# Substitutions in a minibinder against a HigA antidote protein

The target is the addiction module antidote protein, HigA family, from Corynebacterium.

Target sequence: MLNSLTTTDFIDPVHPGEVLRLEFLDGFELSGQALAEAIHVPAEVVDDLVKERRGLDADLAIRLARFFSTTEAFWMNLQSNYDLRVGRKVLGDSINDIAPLESA

Starting binder sequence: NKKKERREDMRILIEEEIEEARKEMEELKKSGGEEREELRKELRKELKDIKILIRLGELEDMDPEDLKEFKKAAEEIEKALQ

Every structure and every verdict on binding here comes from a computed prediction of the interface, not from a measurement.

1. Q: Glu42, in the binder's second helix, only grazes target Thr71. Is proline in place of Glu42 harmful or helpful to the complex?

A: Helpful, by prediction, and this variant becomes the incumbent, the best design so far and the base for further substitutions. Pro42 makes no lasting contact with the target, and binder Leu13 stops touching target Asn81, so the contacts do not explain the gain.

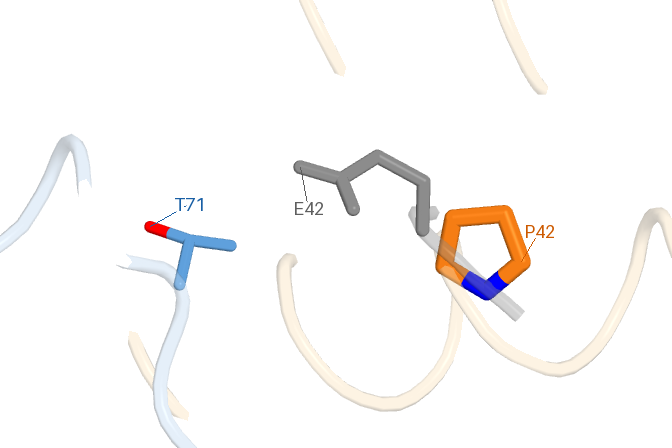
Proline in place of Glu42 near target Thr71, with the old side chain gray, the new one orange and target residues blue. The close-ups each come from a single predicted structure, whose polar contacts are dashed; the text follows the consensus of the predictions, so the two can differ.

2. Q: Binder Leu13, in the first helix, rests against target Asn77, while Lys45 and Glu46, in the second, meet target Thr70 and Thr71 respectively. Do tyrosine in place of Leu13, tryptophan in place of Lys45 and serine in place of Glu46 make a gain-of-binding variant?

A: No, predicted binding falls sharply, and the incumbent stays. The variant cannot be placed reliably on the target. The bulky rings may crowd the interface, but no single substitution can be blamed.

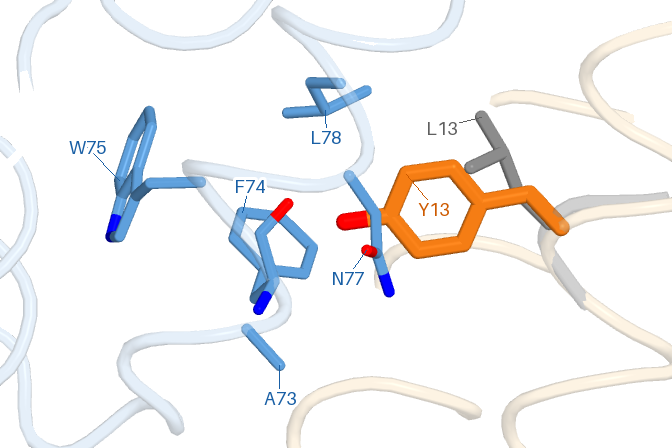
Tyrosine in place of Leu13, overlaid on the incumbent's pose, with target Ala73, Phe74, Trp75, Asn77 and Leu78.

3. Q: Binder Asp9, in the first helix, hydrogen-bonds to target Asn81 and forms a salt bridge with Arg85. Binder Asp49, in the second, hydrogen-bonds to the backbone and side chain of target Thr71 and touches Phe74. For tighter binding, is a variant with tyrosine in place of Asp9 and glutamate in place of Asp49 worth synthesizing?

A: No, it is predicted to bind far worse. Glu49 keeps the hydrogen bonds, while Tyr9 trades its polar links for packing against target Pro13, Val14, Asn81 and Arg85. Binder Glu5, Leu13 and Ile52 lose packing, suggesting that one or both larger side chains disturb the fit.

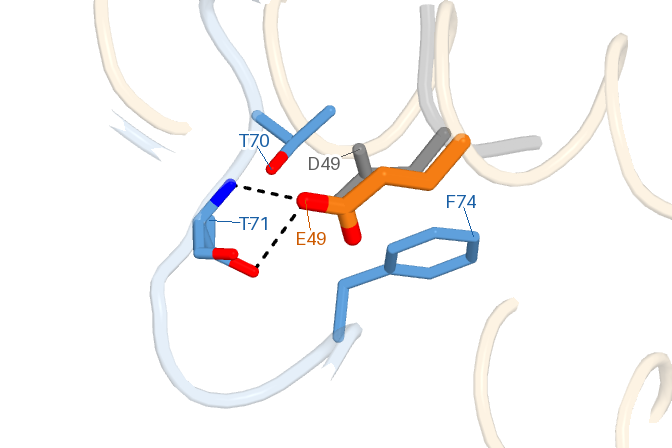
Glutamate in place of Asp49, with target Thr70, Thr71 and Phe74.

4. Q: Binder Arg6, in the first helix, hydrogen-bonds to the target's Asp12 backbone, lies against its Val14 and pairs with its Glu18. Is lysine in place of Arg6 favourable or unfavourable for binding?

A: Strongly unfavourable in the model, which finds no dependable bound arrangement. Lysine keeps the positive charge, so the site probably needs arginine's reach and its ability to donate hydrogen bonds in several directions.

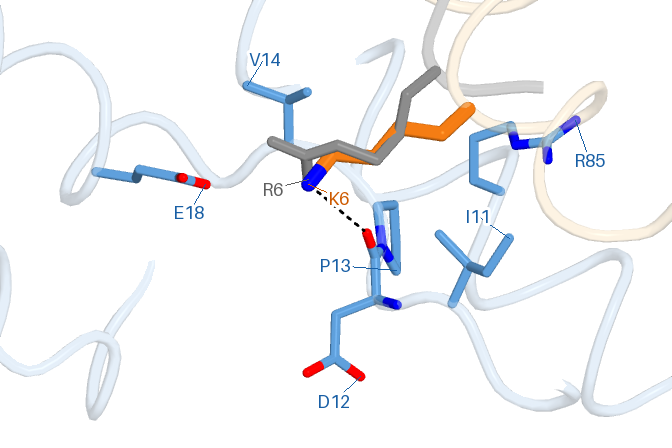
Lysine in place of Arg6, with target Ile11 through Val14, Glu18 and Arg85.

5. Q: Binder Glu5, in the first helix, leans on target Arg85. Does aspartate in place of Glu5 harm or help the complex?

A: It is predicted to harm it, and Glu5 stays. The shorter acid forms a salt bridge with target Arg85, and binder Asp9 gains packing there too. These contacts leave the loss unexplained.

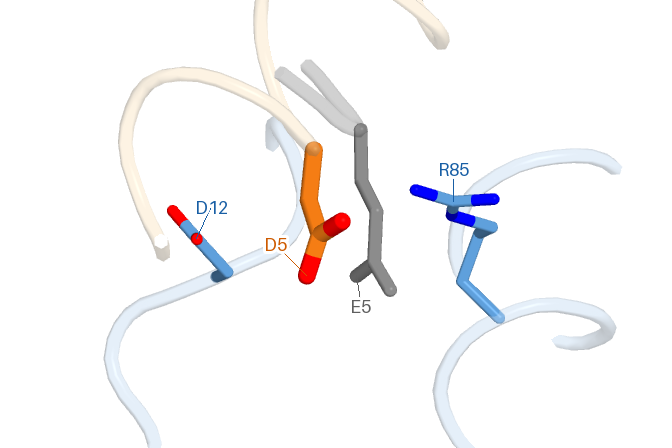
Aspartate in place of Glu5, with target Asp12 and Arg85.

6. Q: Return to binder Arg6 and its target partners Asp12, Val14 and Glu18. Should phenylalanine in place of Arg6 be considered a gain-of-binding variant?

A: No, it loses heavily in predicted binding, and its placement is uncertain. A ring could cover a valine, but it offers neither the salt bridge nor the backbone hydrogen bond, which likely anchor this helix.

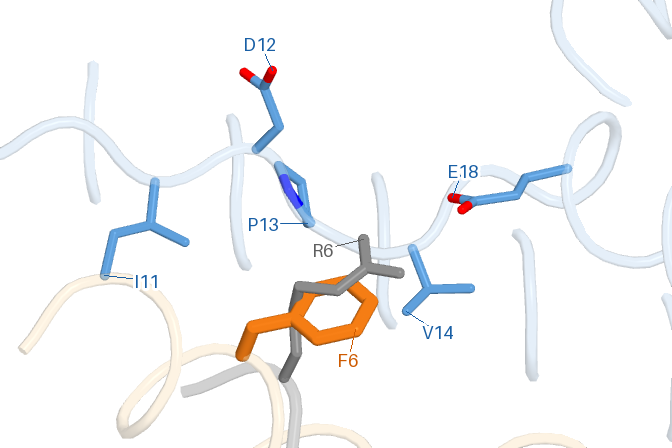
Phenylalanine in place of Arg6, with target Ile11 through Val14 and Glu18.

7. Q: Binder Leu59, in the second helix, just brushes target Glu23. Is the variant with arginine in place of Leu59 worth synthesizing for tighter binding?

A: Yes, likely worth it: predicted binding improves, and it becomes the incumbent. Arg59 forms a salt bridge with target Glu23 and lies along Leu22, while binder Asp9 and Lys48 gain packing. A long side chain with a positive tip plausibly suits a hydrophobic residue next to an acid.

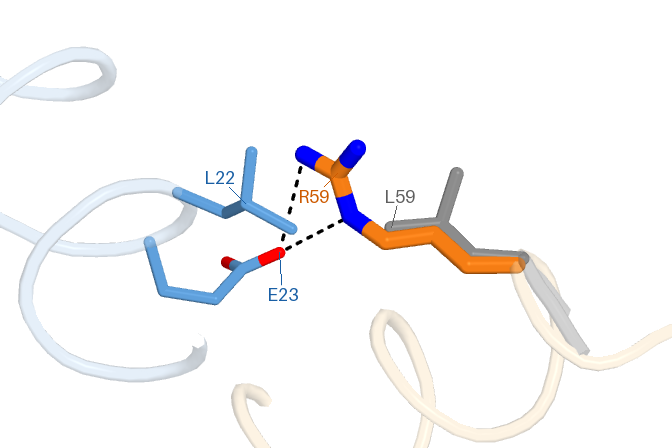
Arginine in place of Leu59, with target Leu22 and Glu23.

8. Q: Binder Asp9 pairs with target Arg85, and binder Pro42 has no stable partner. Lys48, in the binder's second helix, hydrogen-bonds to the target's Phe68 backbone and touches its Ser69. Are glutamine in place of Asp9, leucine in place of Pro42 and phenylalanine in place of Lys48 favourable or unfavourable together?

A: Favourable, by prediction, and all three enter the incumbent. Gln9 hydrogen-bonds to the target's Val14 backbone and Asn81, also touching Pro13 and Arg85. Phe48 meets target Phe24, Ser69 and Thr70, while Leu42 grazes target Thr71. The new hydrogen bonds and aromatic packing may outweigh the lost contacts, though the contributions cannot be separated.

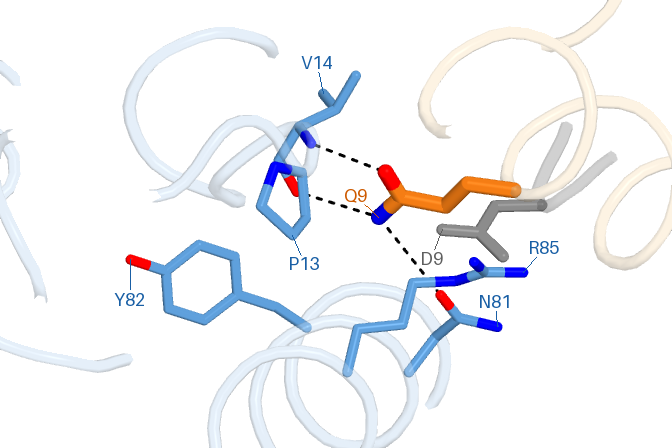
Glutamine in place of Asp9, with target Pro13, Val14, Asn81, Tyr82 and Arg85.

9. Q: Lys2, at the start of the binder's first helix, has no persistent target contact. Is glycine in place of Lys2 harmful or helpful?

A: Neither; the prediction is roughly neutral, and Lys2 stays. Gly2 scarcely reaches target Ile11, so this position probably contributes little.

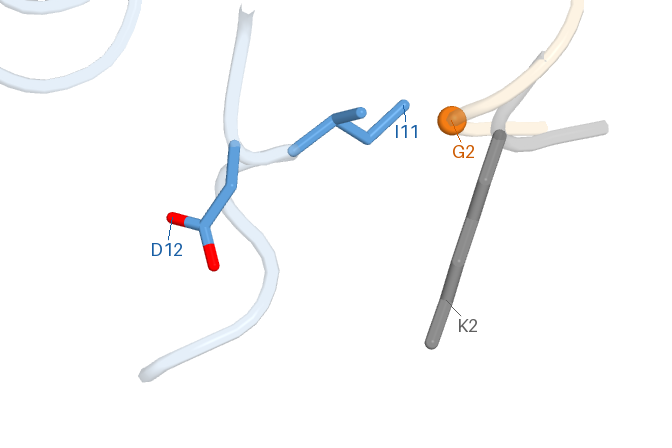
Glycine in place of Lys2, with target Ile11 and Asp12.

10. Q: Binder Ile12, in the first helix, skims target Asn81 and Arg85. Binder Leu56, in the second, sits against target Val19 and Glu23. Do glutamate in place of Ile12 and methionine in place of Leu56 make a gain-of-binding variant?

A: Yes, it gains predicted binding and becomes the incumbent. Glu12 hydrogen-bonds to target Asn81 and forms a salt bridge with Arg85, while Met56 keeps leucine's partners. An acid seems a better match for that polar patch, although methionine may share the credit.

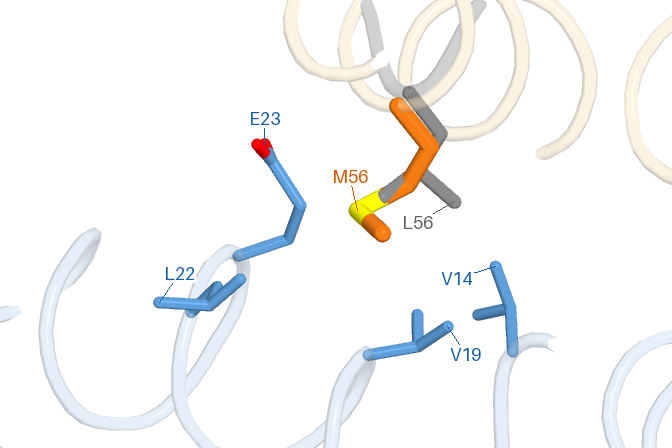
Methionine in place of Leu56, with target Val14, Val19, Leu22 and Glu23.

11. Q: Binder Arg6 still holds target Asp12, Val14 and Glu18. Binder Ile52, in the second helix, nestles against target Glu23, Phe24 and Phe74. Is a variant with proline in place of Arg6 and phenylalanine in place of Ile52 worth making for tighter binding?

A: No, it is expected to bind far worse, and no trustworthy complex emerges. Losing Arg6 could suffice, as the earlier single substitutions suggest, so we learn little about Phe52.

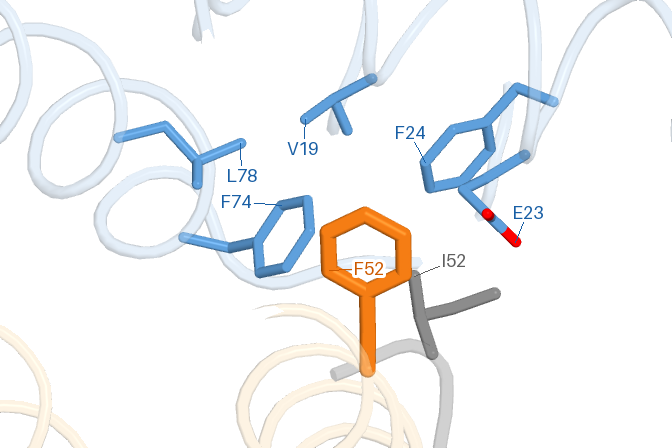
Phenylalanine in place of Ile52, with target Val19, Glu23, Phe24, Phe74 and Leu78.

12. Q: Binder Gln9 links the target's Val14 backbone and Asn81 while touching its Pro13 and Arg85. Is lysine in place of Gln9 favourable or unfavourable?

A: Very unfavourable, as computed. Lys9 retains only packing against target Arg85, and binder Glu12 loses its hydrogen bond and salt bridge. An amide both donates and accepts hydrogen bonds, whereas lysine only donates, and its charge probably sits poorly beside that arginine.

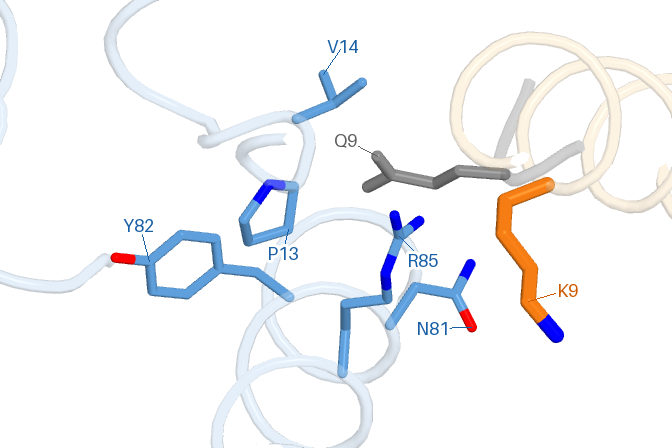
Lysine in place of Gln9, with target Pro13, Val14, Asn81, Tyr82 and Arg85.

13. Q: Along the binder's second helix, Ile52 contacts target Glu23, Phe24 and Phe74; Arg59 engages target Leu22 and Glu23; and Glu60 sits near the like-charged target Glu18. Do glutamate in place of Ile52, lysine in place of Arg59 and phenylalanine in place of Glu60 harm or help?

A: They greatly harm predicted binding, and none is kept. Lys59 preserves arginine's contacts and Phe60 reaches target Val14, but Glu52 puts a negative charge against the target's aromatic rings and near its Glu23. That mismatch is a plausible cause, though it is not tested alone.

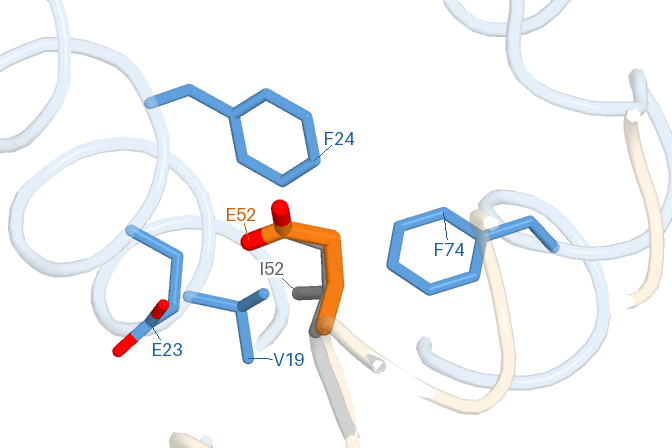
Glutamate in place of Ile52, with target Val19, Glu23, Phe24 and Phe74.

14. Q: Binder Glu46 grazes target Thr71, Phe48 meets target Phe24 and Thr70, and Met56 meets target Val19 and Glu23. Do leucine in place of Glu46, leucine in place of Phe48 and phenylalanine in place of Met56 amount to a gain of binding?

A: No, predicted binding is about the same, and the incumbent stays. Leu46 settles on target Thr71, and Phe56 extends to target Val14, Glu18 and Leu22, but Leu48 touches only target Ser69. Gains and losses may cancel.

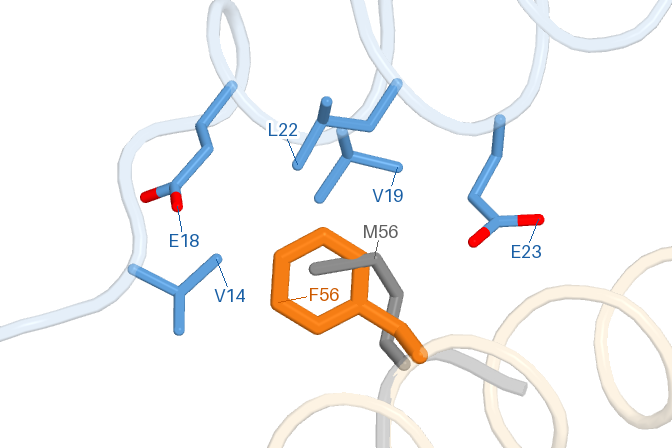
Phenylalanine in place of Met56, with target Val14, Glu18, Val19, Leu22 and Glu23.

15. Q: Binder Glu5 now pairs with target Arg85, Glu46 brushes target Thr71, and Arg55, in the binder's second helix, pairs with target Glu23. Is a variant with alanine in place of Glu5, glutamine in place of Glu46 and lysine in place of Arg55 worth synthesizing?

A: Probably not; predicted binding looks unchanged, so the incumbent stands. Both salt bridges go, though Lys55 still rests on target Glu23, and Ala5 and Gln46 make only faint contact. Those bridges may matter little, or new packing between binder Arg6 and target Ile11 may compensate.

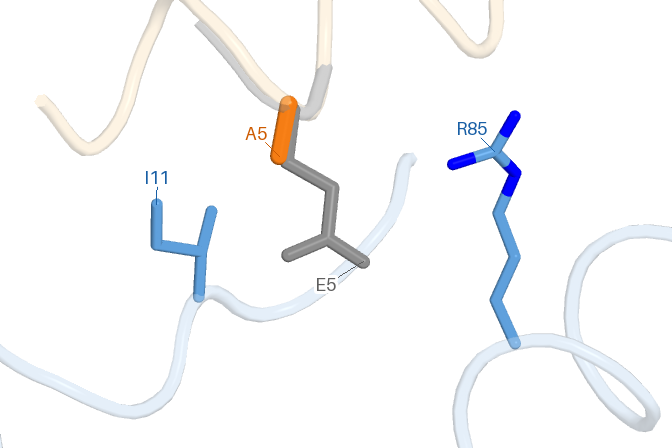
Alanine in place of Glu5, with target Ile11 and Arg85.

16. Q: Binder Lys2 lacks a regular partner, Glu5 and Glu12 both pair with target Arg85, and Glu12 also hydrogen-bonds to target Asn81. Are glutamate in place of Lys2, glutamine in place of Glu5 and aspartate in place of Glu12 favourable or unfavourable?

A: Neither; the modelled effect looks neutral, and none is carried forward. Glu2 touches target Ile11, and Gln5 hardly reaches target Arg85. Binder Asp12 loses the hydrogen bond but keeps the salt bridge, so one acidic partner for that arginine may be enough.

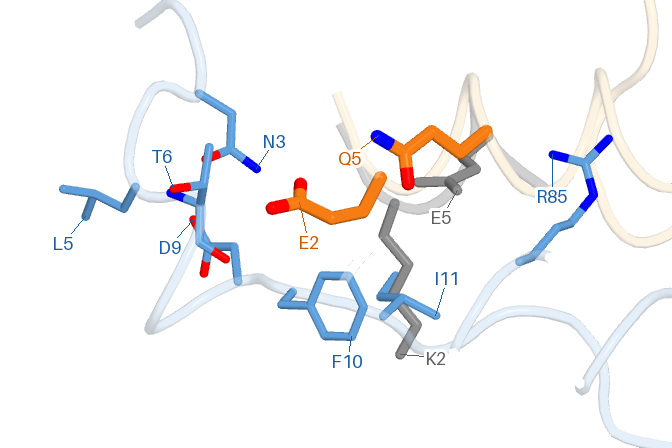
Glutamate in place of Lys2 and glutamine in place of Glu5, with target residues including Phe10, Ile11 and Arg85.

17. Q: Binder Met10, in the first helix, covers target Val14, Glu12 engages target Asn81 and Arg85, and Glu60 lies near target Glu18. Are histidine in place of Met10, asparagine in place of Glu12 and aspartate in place of Glu60 harmful or helpful?

A: Harmful, by prediction, and the incumbent stays. His10 still touches target Val14 and Asp60 still faces a like charge, but Asn12 loses both polar links. The missing salt bridge is a likely contributor, though the other substitutions may also matter.

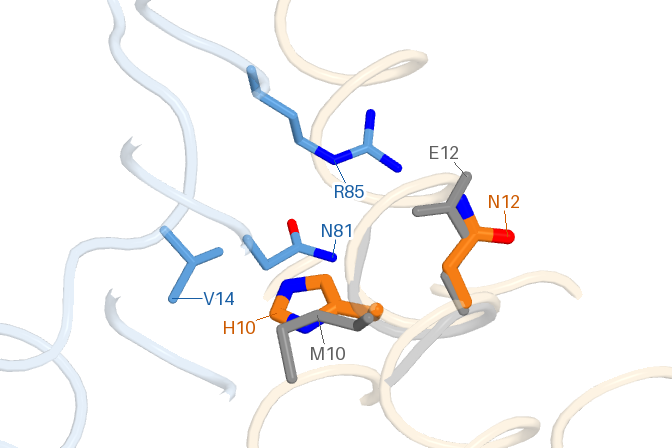
Asparagine in place of Glu12 and histidine in place of Met10, with target Val14, Asn81 and Arg85.

The best design overall is variant 10: NKKKERREQMRELIEEEIEEARKEMEELKKSGGEEREELRKLLRKELFDIKILIRMGEREDMDPEDLKEFKKAAEEIEKALQ

It differs from the start at binder Gln9, Glu12, Leu42, Phe48, Met56 and Arg59. Its predicted binding is far better, and its interface is modelled with confidence.

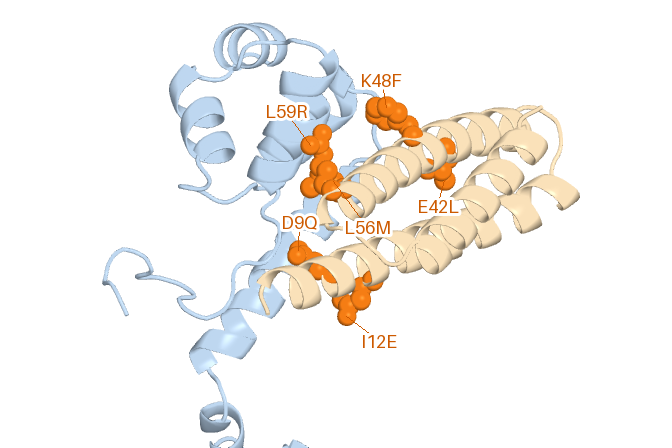
The whole final complex, with the target pale blue, the binder pale orange and side chains that differ from the start as orange spheres.

What, then, does this target want? On the binder's first helix, the predictions favour arginine at 6 for target Asp12, Val14 and Glu18, and glutamine at 9 for the target's Val14 backbone and Asn81. Single substitutions support both choices. Combined substitutions also point to an acid at 12, facing target Arg85.

On the second helix, they favour arginine over leucine at 59, beside target Leu22 and Glu23. With less certainty, they support hydrophobic side chains at 48, 52 and 56, across the target's Val19, Phe24 and Phe74 patch, and keeping aspartate at 49 for hydrogen bonds to target Thr71. Binder position 2 appears tolerant.

The predictions argue against replacing binder Arg6, against lysine at 9 and against aspartate at 5. An acid at 52 and large rings at 9, 13 or 45 also call for caution, although each fares badly only in company with other substitutions and is never tried alone.